Designing a nanobody against a Hymenobacter DUF695 protein

The target is a DUF695 domain-containing protein from Hymenobacter, and the sequence used may be just one domain of it.

Target sequence: MKYICKLFLLLLLPLSSCFWGSEFEEKHITGKYYTSGYEHWQQPMSAVYLYFKETDDEVSEALIPEMLEAVGANERNIVLKGFGENHYYIARIVSDADRNTARKNILGPLDKSTFYQKLRQMNGDTALCFTHHYQML

The binder is a nanobody of 119 residues.

Starting sequence: QVKLEESGGGLVQAGRSLRLSCAASEHISSFSAMGWFRQAPGKERESVAVIVVISDYTSYADSVKGRFTISRDNAKKTLYLQMNSLKPEDTAVYYCAAIPPNGRPIISWGQGTQVTVSS

The two are predicted to dock like this:
């Protein structure tokens, strides 16, 4: 991959700005929950955070103060992993609520064993897993 | 809005050490992550060391692991990069970067500090 990237850069000198053209992207999860971060050519998104947007025009703060390493969701919950050990979160999905209520429905940070224990208690379904993985920067 | 100012660069002989500083206009606890990047002439900017503020989780480029250490002093609003066993290949402009947790993840960059390692 390193050698391909260097060769690609040399061959695409007029396109070097395009290679640096990572874009800020928002990805809808469910309801008013979004992730946002930077898309990259053939690499994971970076600088990814979870948001709750009450309106489309609102500049919102991240729901948790952590950059995300991984995310997954089902109809009832969003699972979140920050970087480092024992940075797990479970967000119970609220659909008709404000951001403060959404934040109050987030459990964490949890260690790994507590995370899976709480997820079973809240859902009865332990099949919920991390389906999206991200890089730091 | 957020201002970052690097210092501590200079000319140094291979095998010696330098410590870079990055003074932030805000408390480091207000950022989600901070890091050091570098850009050598004719090359892309590359990540050197990154720290996730809340967890102190760190990540280093393979080329600097064991030689460079990222750290911070919250009281001084300063991020550091201790660079030991410097090599000519470490010659670059070094940039400090910060990501706030609020709103949108806007990467703030400093102006850069030159590090030149002579053999």

The site on the target combines strand residues, including F24, Y38, Y49 and Y51, with loop residues around S60 to M67, F83 to H87, and the C-terminal M136 and L137. Numbering is sequential along each chain and follows no antibody scheme. Every structure here is predicted, and every binding outcome is inferred from those structures, with nothing measured.

Each step mutates the incumbent, the best design so far, and is compared with it. Mutations are always in the binder.

1. Binder I107, in CDR3, rests against target Y38. After I107L, is the binder predicted to bind more or less avidly? Result: More avidly, it seems. Leucine stays against Y38, forms a hydrogen bond to it through the backbone, and also reaches target W20. Moving the side chain's branch away from the backbone may let the loop settle closer. I107L enters the incumbent.

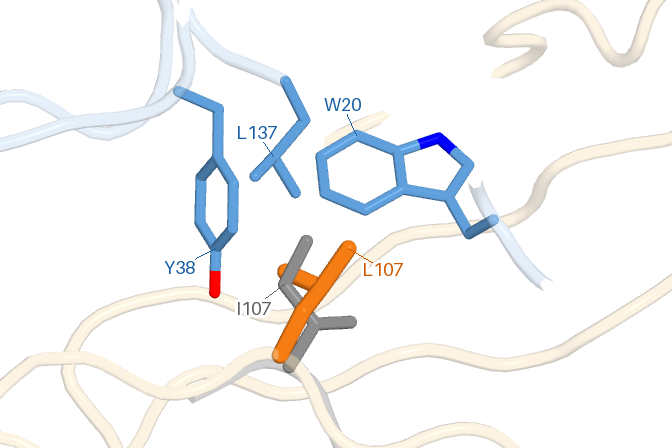
I107L with target W20, Y38 and L137; in the close-ups the old side chain is gray, the new one orange and target residues blue. Here and below, any dashes link polar atoms that lie close in one sampled model; the description keeps to bonds found in a majority of the models.

2. Binder I54, in CDR2, lies against target E66. Is the I54V variant predicted to be worse at binding than the incumbent? Result: No, it is about equivalent. Valine still meets E66, and elsewhere binder L107 touches target F19. Isoleucine's extra carbon seems to matter little in this setting. The incumbent stays.

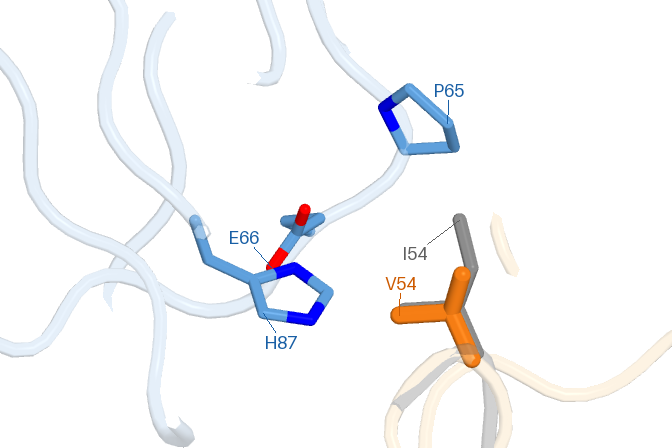
I54V with target P65, E66 and H87.

3. Binder P101, in CDR3, has no consistent contact with the target. Does P101V help or hurt predicted binding? Result: Helps. Valine only grazes target E61 and A62. Binder I106 gains target F24, while binder I99 loses target L137 and binder P105 loses its backbone hydrogen bond to target Y38. These contacts do not clearly explain the gain, though removing proline's rigid ring may let the loop rearrange. P101V is kept.

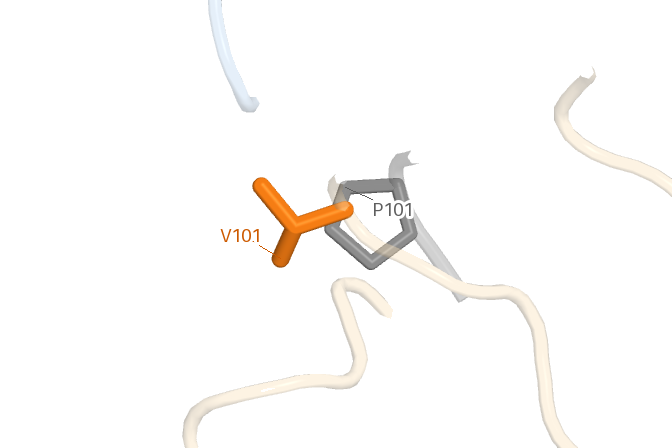
P101V, with no target residue near enough to be drawn.

4. Binder S55, in CDR2, sits against target H87. After S55Y, is modelled binding more or less avid? Result: Less avid, it seems. Tyrosine keeps H87 and adds contact and a hydrogen bond with target E66. Binder A33 gains target M67, but binder I54 loses E66 and binder L107 loses target L137. The large ring probably crowds its neighbours, at a cost the new bond does not repay. S55 stays.

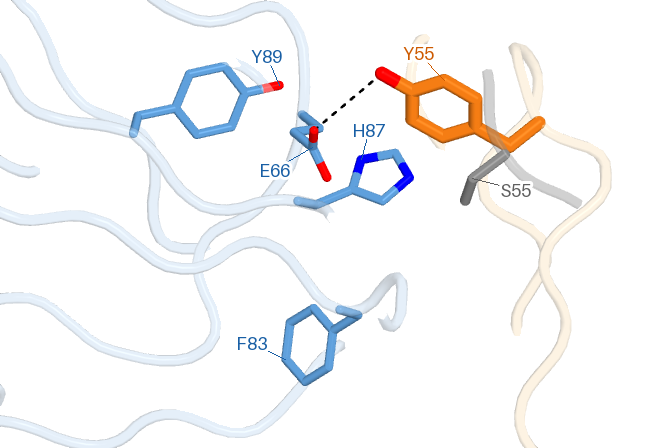
S55Y with target E66, F83, H87 and Y89.

5. Binder V50, in CDR2, touches target M136 and L137. Is the V50I variant expected to bind worse than the incumbent? Result: No, it is about equivalent. Isoleucine meets the same residues. This hydrophobic patch seems to accept an extra carbon without rewarding it, and the incumbent is unchanged.

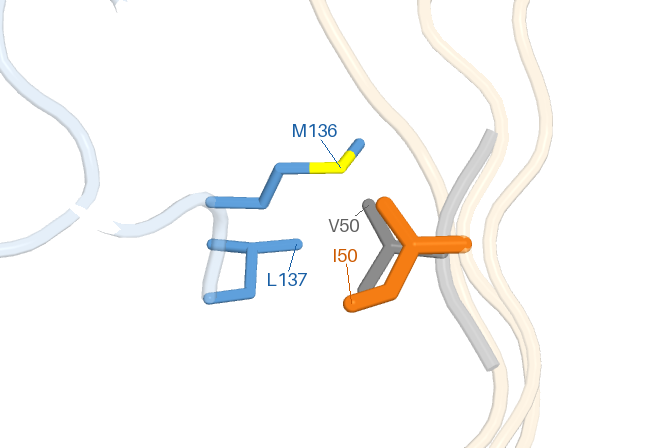
V50I with target M136 and L137.

6. Binder P105, in CDR3, nestles among target F24, Y49 and Y51. Does P105V help or hurt computed binding? Result: Hurts. Valine keeps Y49 and gains contact and a backbone hydrogen bond with target Y38, but leaves F24 and Y51. Binder I106 also loses F24, and binder L107 loses target L137. Proline stacks well against aromatic rings and restrains the backbone, and both properties probably count here. P105 stays.

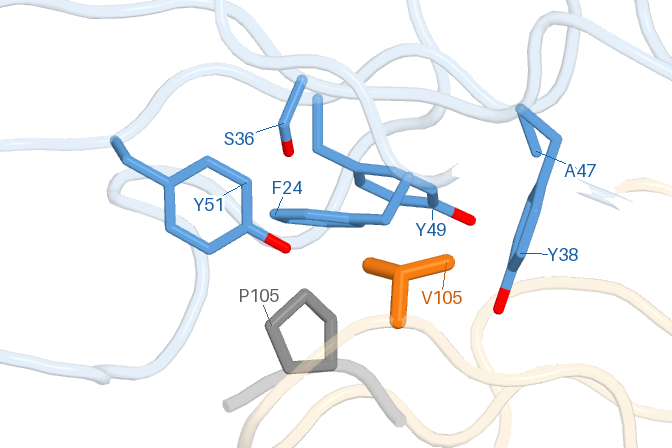
P105V with target F24, Y38, Y49 and Y51 among the residues drawn.

7. Binder N102, in CDR3, only brushes target E61. After N102H, does the model suggest more or less avid binding? Result: More avid, it seems. Histidine forms a hydrogen bond to E61, and binder R104 gains a backbone-to-backbone hydrogen bond with target S60. The imidazole probably presents a donor to the carboxylate better than the shorter amide does, helping draw the two loops together. N102H joins the incumbent.

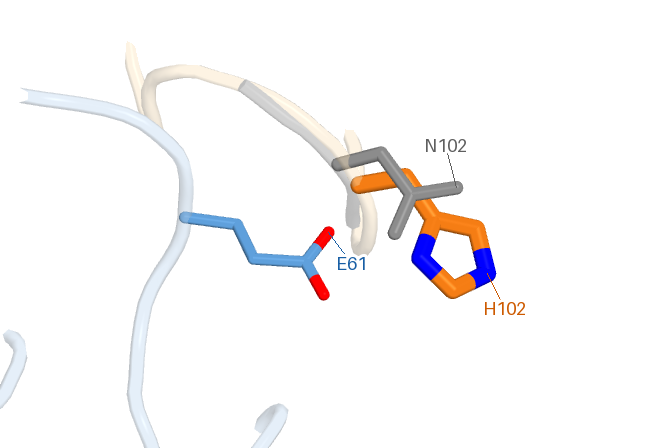
N102H with target E61.

8. Binder V50 touches target M136 and L137, and binder I54 touches target E66. Is the V50I/I54V variant predicted to be worse than the incumbent? Result: Yes, it is worse. Both positions keep their partners, while binder H102 lies closer against target E61 and binder P105 touches target F24. The contacts do not explain the loss. Each mutation was neutral alone in an earlier incumbent, so either the pairing or the changed background may be responsible. Neither is kept.

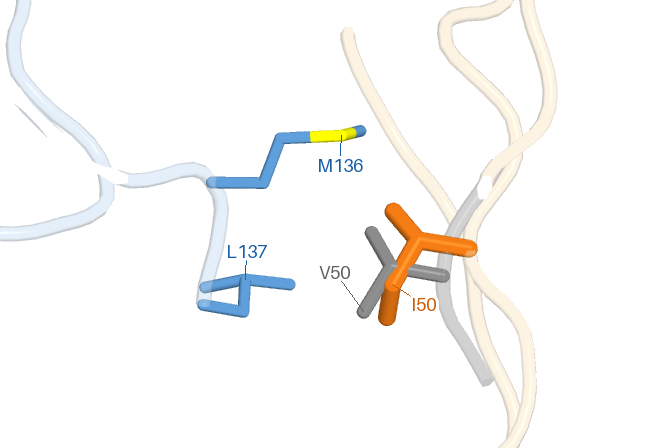
V50I with target M136 and L137.

9. Binder Y57, in CDR2, lies across target F83, G84 and M136, and binder I106, in CDR3, touches target F24. Does Y57S/I106T help or hurt predicted binding? Result: Helps. Serine gives up M136, keeps F83 and forms a hydrogen bond to the G84 backbone. Threonine keeps F24, and binder I54 gains target H87. A smaller residue at 57 may let CDR2 sit closer, but neither mutation is tested alone, so the credit belongs to the pair. Both are carried forward.

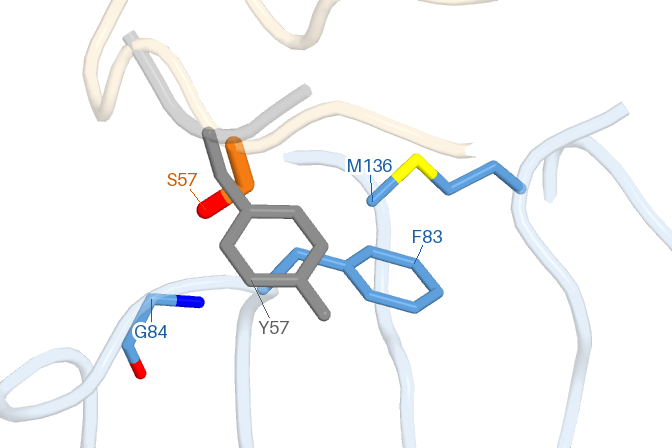
Y57S with target F83, G84 and M136.

10. In this incumbent, binder S55 touches target H87 and forms a hydrogen bond to the backbone of target F83. After S55Y, is predicted binding more or less avid? Result: Far less avid, it seems. The prediction no longer settles on a reliable arrangement of the complex, so new contacts cannot be read. Serine probably fits a tight space beside the target backbone that a tyrosine cannot. The mutation is dropped.

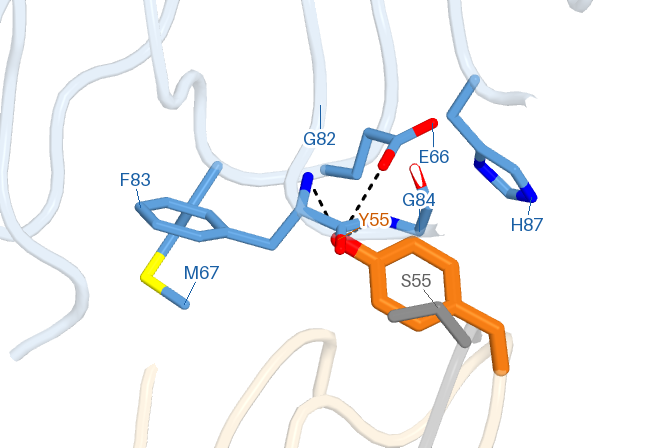
S55Y with target E66, F83, G84 and H87 among the residues drawn.

11. Binder I99, in CDR3, rests against target Y49. Is the I99N variant modelled as a worse binder than the incumbent? Result: Yes, it is far worse. Asparagine replaces the nonpolar contact with a hydrogen bond to Y49. Binder A33 gains target M67 and L137, and binder P105 gains target F24, but binder T106 loses F24 and binder S57 loses its bond to target G84. A hydrogen bond is probably poor compensation for hydrophobic cover on this ring. I99 stays.

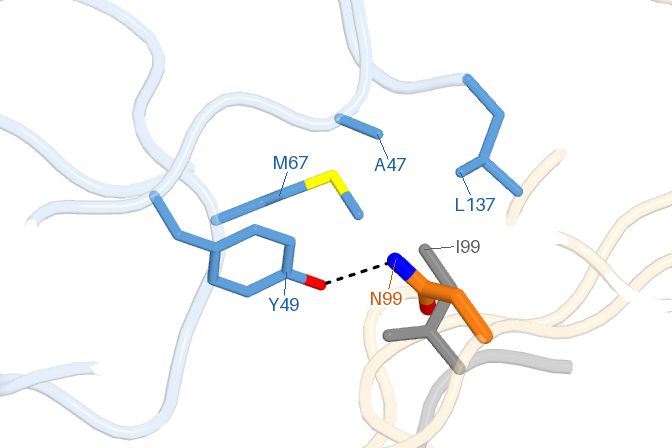
I99N with target A47, Y49, M67 and L137.

12. Binder S55 and S57 form hydrogen bonds to the backbone of target F83 and G84 respectively; S55 also touches target H87, and S57 touches F83. Does S55Y/S57Y help or hurt computed binding? Result: Hurts, by a wide margin. Y55 touches H87 and Y57 covers F83, G84 and target M136, but both hydrogen bonds go. Binder V52 loses F83 and M136, and binder I54 loses target E66, although binder H102 gains contact with target E61. The rings probably prop CDR2 away from the surface, though their separate effects are not resolved. Both serines stay.

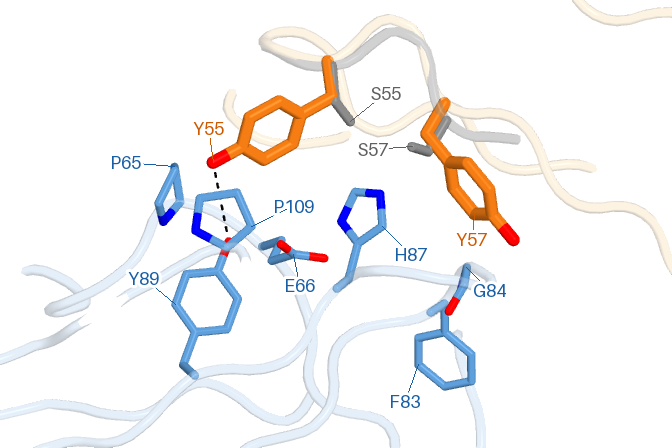
S55Y/S57Y, with the old binder laid onto the new pose, near target E66, F83, G84 and H87.

13. Binder S55 meets target H87 and the F83 backbone, and binder H102 forms a hydrogen bond to target E61. After S55Y/H102R, is binding expected to be more or less avid? Result: Far less avid, it seems. The model cannot place the binder with any certainty. S55Y alone does the same in step 10, so this says little about arginine at 102, except that it does not rescue the design. The incumbent stays.

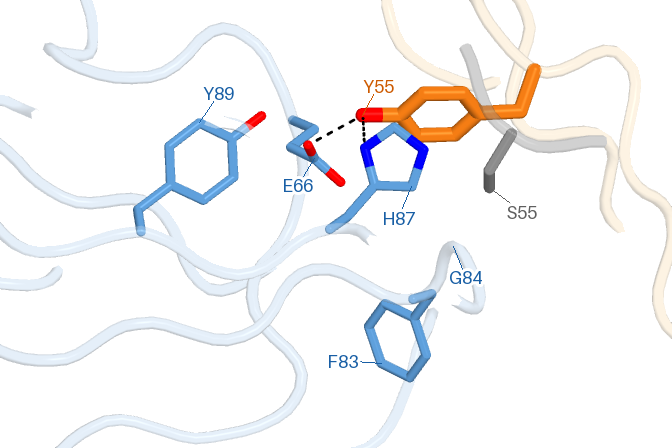
S55Y with target E66, F83, G84, H87 and Y89.

14. Binder S32, in CDR1, touches target Y49 and forms a hydrogen bond to it. Binder L107 touches target Y38 and L137, with a backbone hydrogen bond to Y38. Is the S32G/L107F variant predicted to be worse than the incumbent? Result: Yes, it is far worse. Glycine hardly reaches Y49, which binder I99 also leaves. Phenylalanine keeps both partners but loses the backbone bond. CDR3 gains contacts with target F24, S60 and P65, evidently not enough. Uncovering Y49 and adding bulk at 107 could each be to blame. Neither mutation is kept.

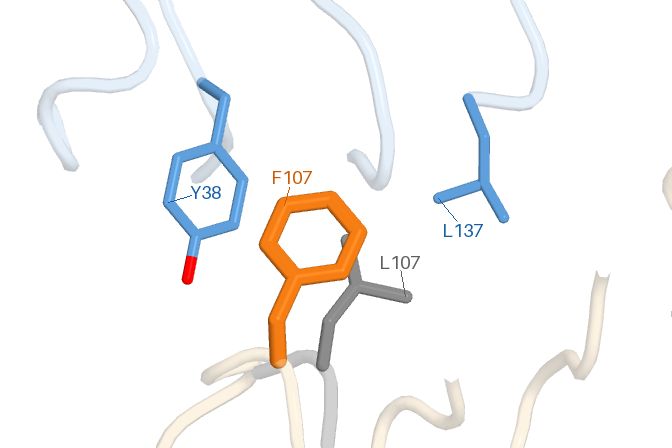
L107F with target Y38 and L137.

15. Binder R104, in CDR3, makes a backbone-to-backbone hydrogen bond with target S60. Does R104G help or hurt modelled binding? Result: Hurts. The glycine backbone bonds to target Y51 instead. Binder H102 still touches target E61, but trades its hydrogen bond there for a backbone one with target A62. Binder P105 swaps target Y49 for F24, which binder T106 loses. Although arginine's contact runs through its backbone, glycine's flexibility probably lets the loop slip. R104 stays.

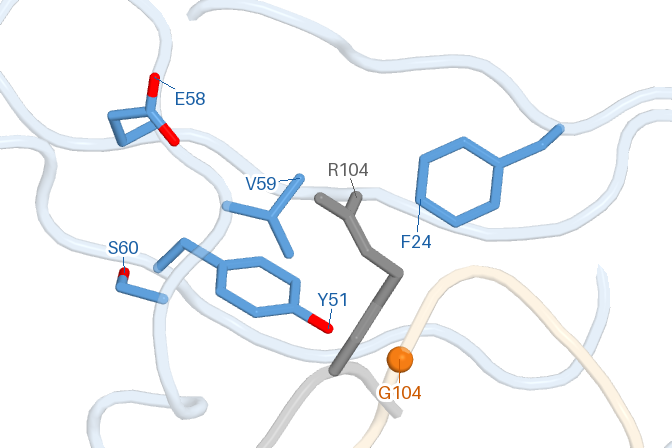
R104G with target F24, Y51, E58, V59 and S60.

16. Binder S32 lies against target Y49 and forms a hydrogen bond to it. After S32D, is predicted binding more or less avid? Result: Less avid, it seems. Aspartate keeps both interactions, touches target E66 and bonds to the backbone of target M67. Elsewhere the binder gains contacts with target W20 and L137, while binder T106 loses target F24. Placing a negative charge beside E66 probably costs more than the added contacts return. S32 stays.

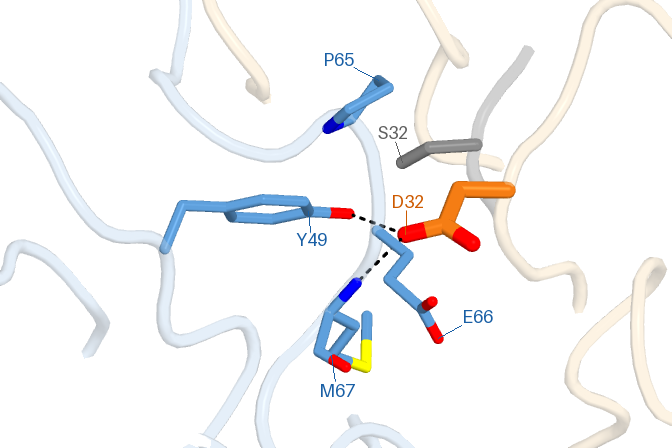
S32D with target Y49, P65, E66 and M67.

The best design overall is the incumbent from step 9, carrying Y57S/P101V/N102H/I106T/L107 changes, the last being I107L. It is predicted to bind far better than the starting nanobody, and its interface is modelled with confidence.

Final sequence: QVKLEESGGGLVQAGRSLRLSCAASEHISSFSAMGWFRQAPGKERESVAVIVVISDSTSYADSVKGRFTISRDNAKKTLYLQMNSLKPEDTAVYYCAAIPVHGRPTLSWGQGTQVTVSS

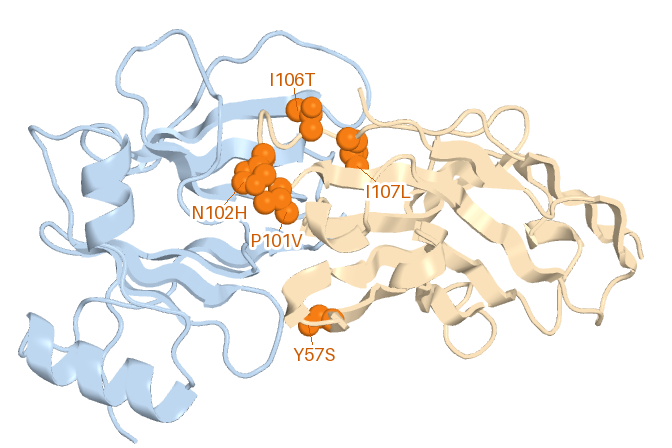
The final complex, with the target pale blue, the binder pale orange and side chains that differ from the start as orange spheres.

On the target's aromatic strands, the predictions favor hydrophobic cover with a few hydrogen bonds: binder I99 and a small, neutral S32 at Y49, P105 against Y49 and Y51, and L107 at Y38. Along the target's S60 and E61, they favor histidine at binder 102 and arginine over glycine at 104, with valine over proline at 101.

Beside target F83, G84 and H87, they favor small side chains that can bond to the backbone. The evidence is strongest for serine at binder 55, since serine at 57 arrives together with threonine at 106. Target M136 and L137 are covered by the nonpolar binder residues F37, V50 and V52, and enlarging V50 brings no predicted gain.

The predictions argue against tyrosine at 55, a polar residue at 99, an acid at 32 and giving up the proline at 105. They also caution against assuming that neutral mutations stay neutral when combined, or that a new hydrogen bond makes a better design when the contacts around it suffer.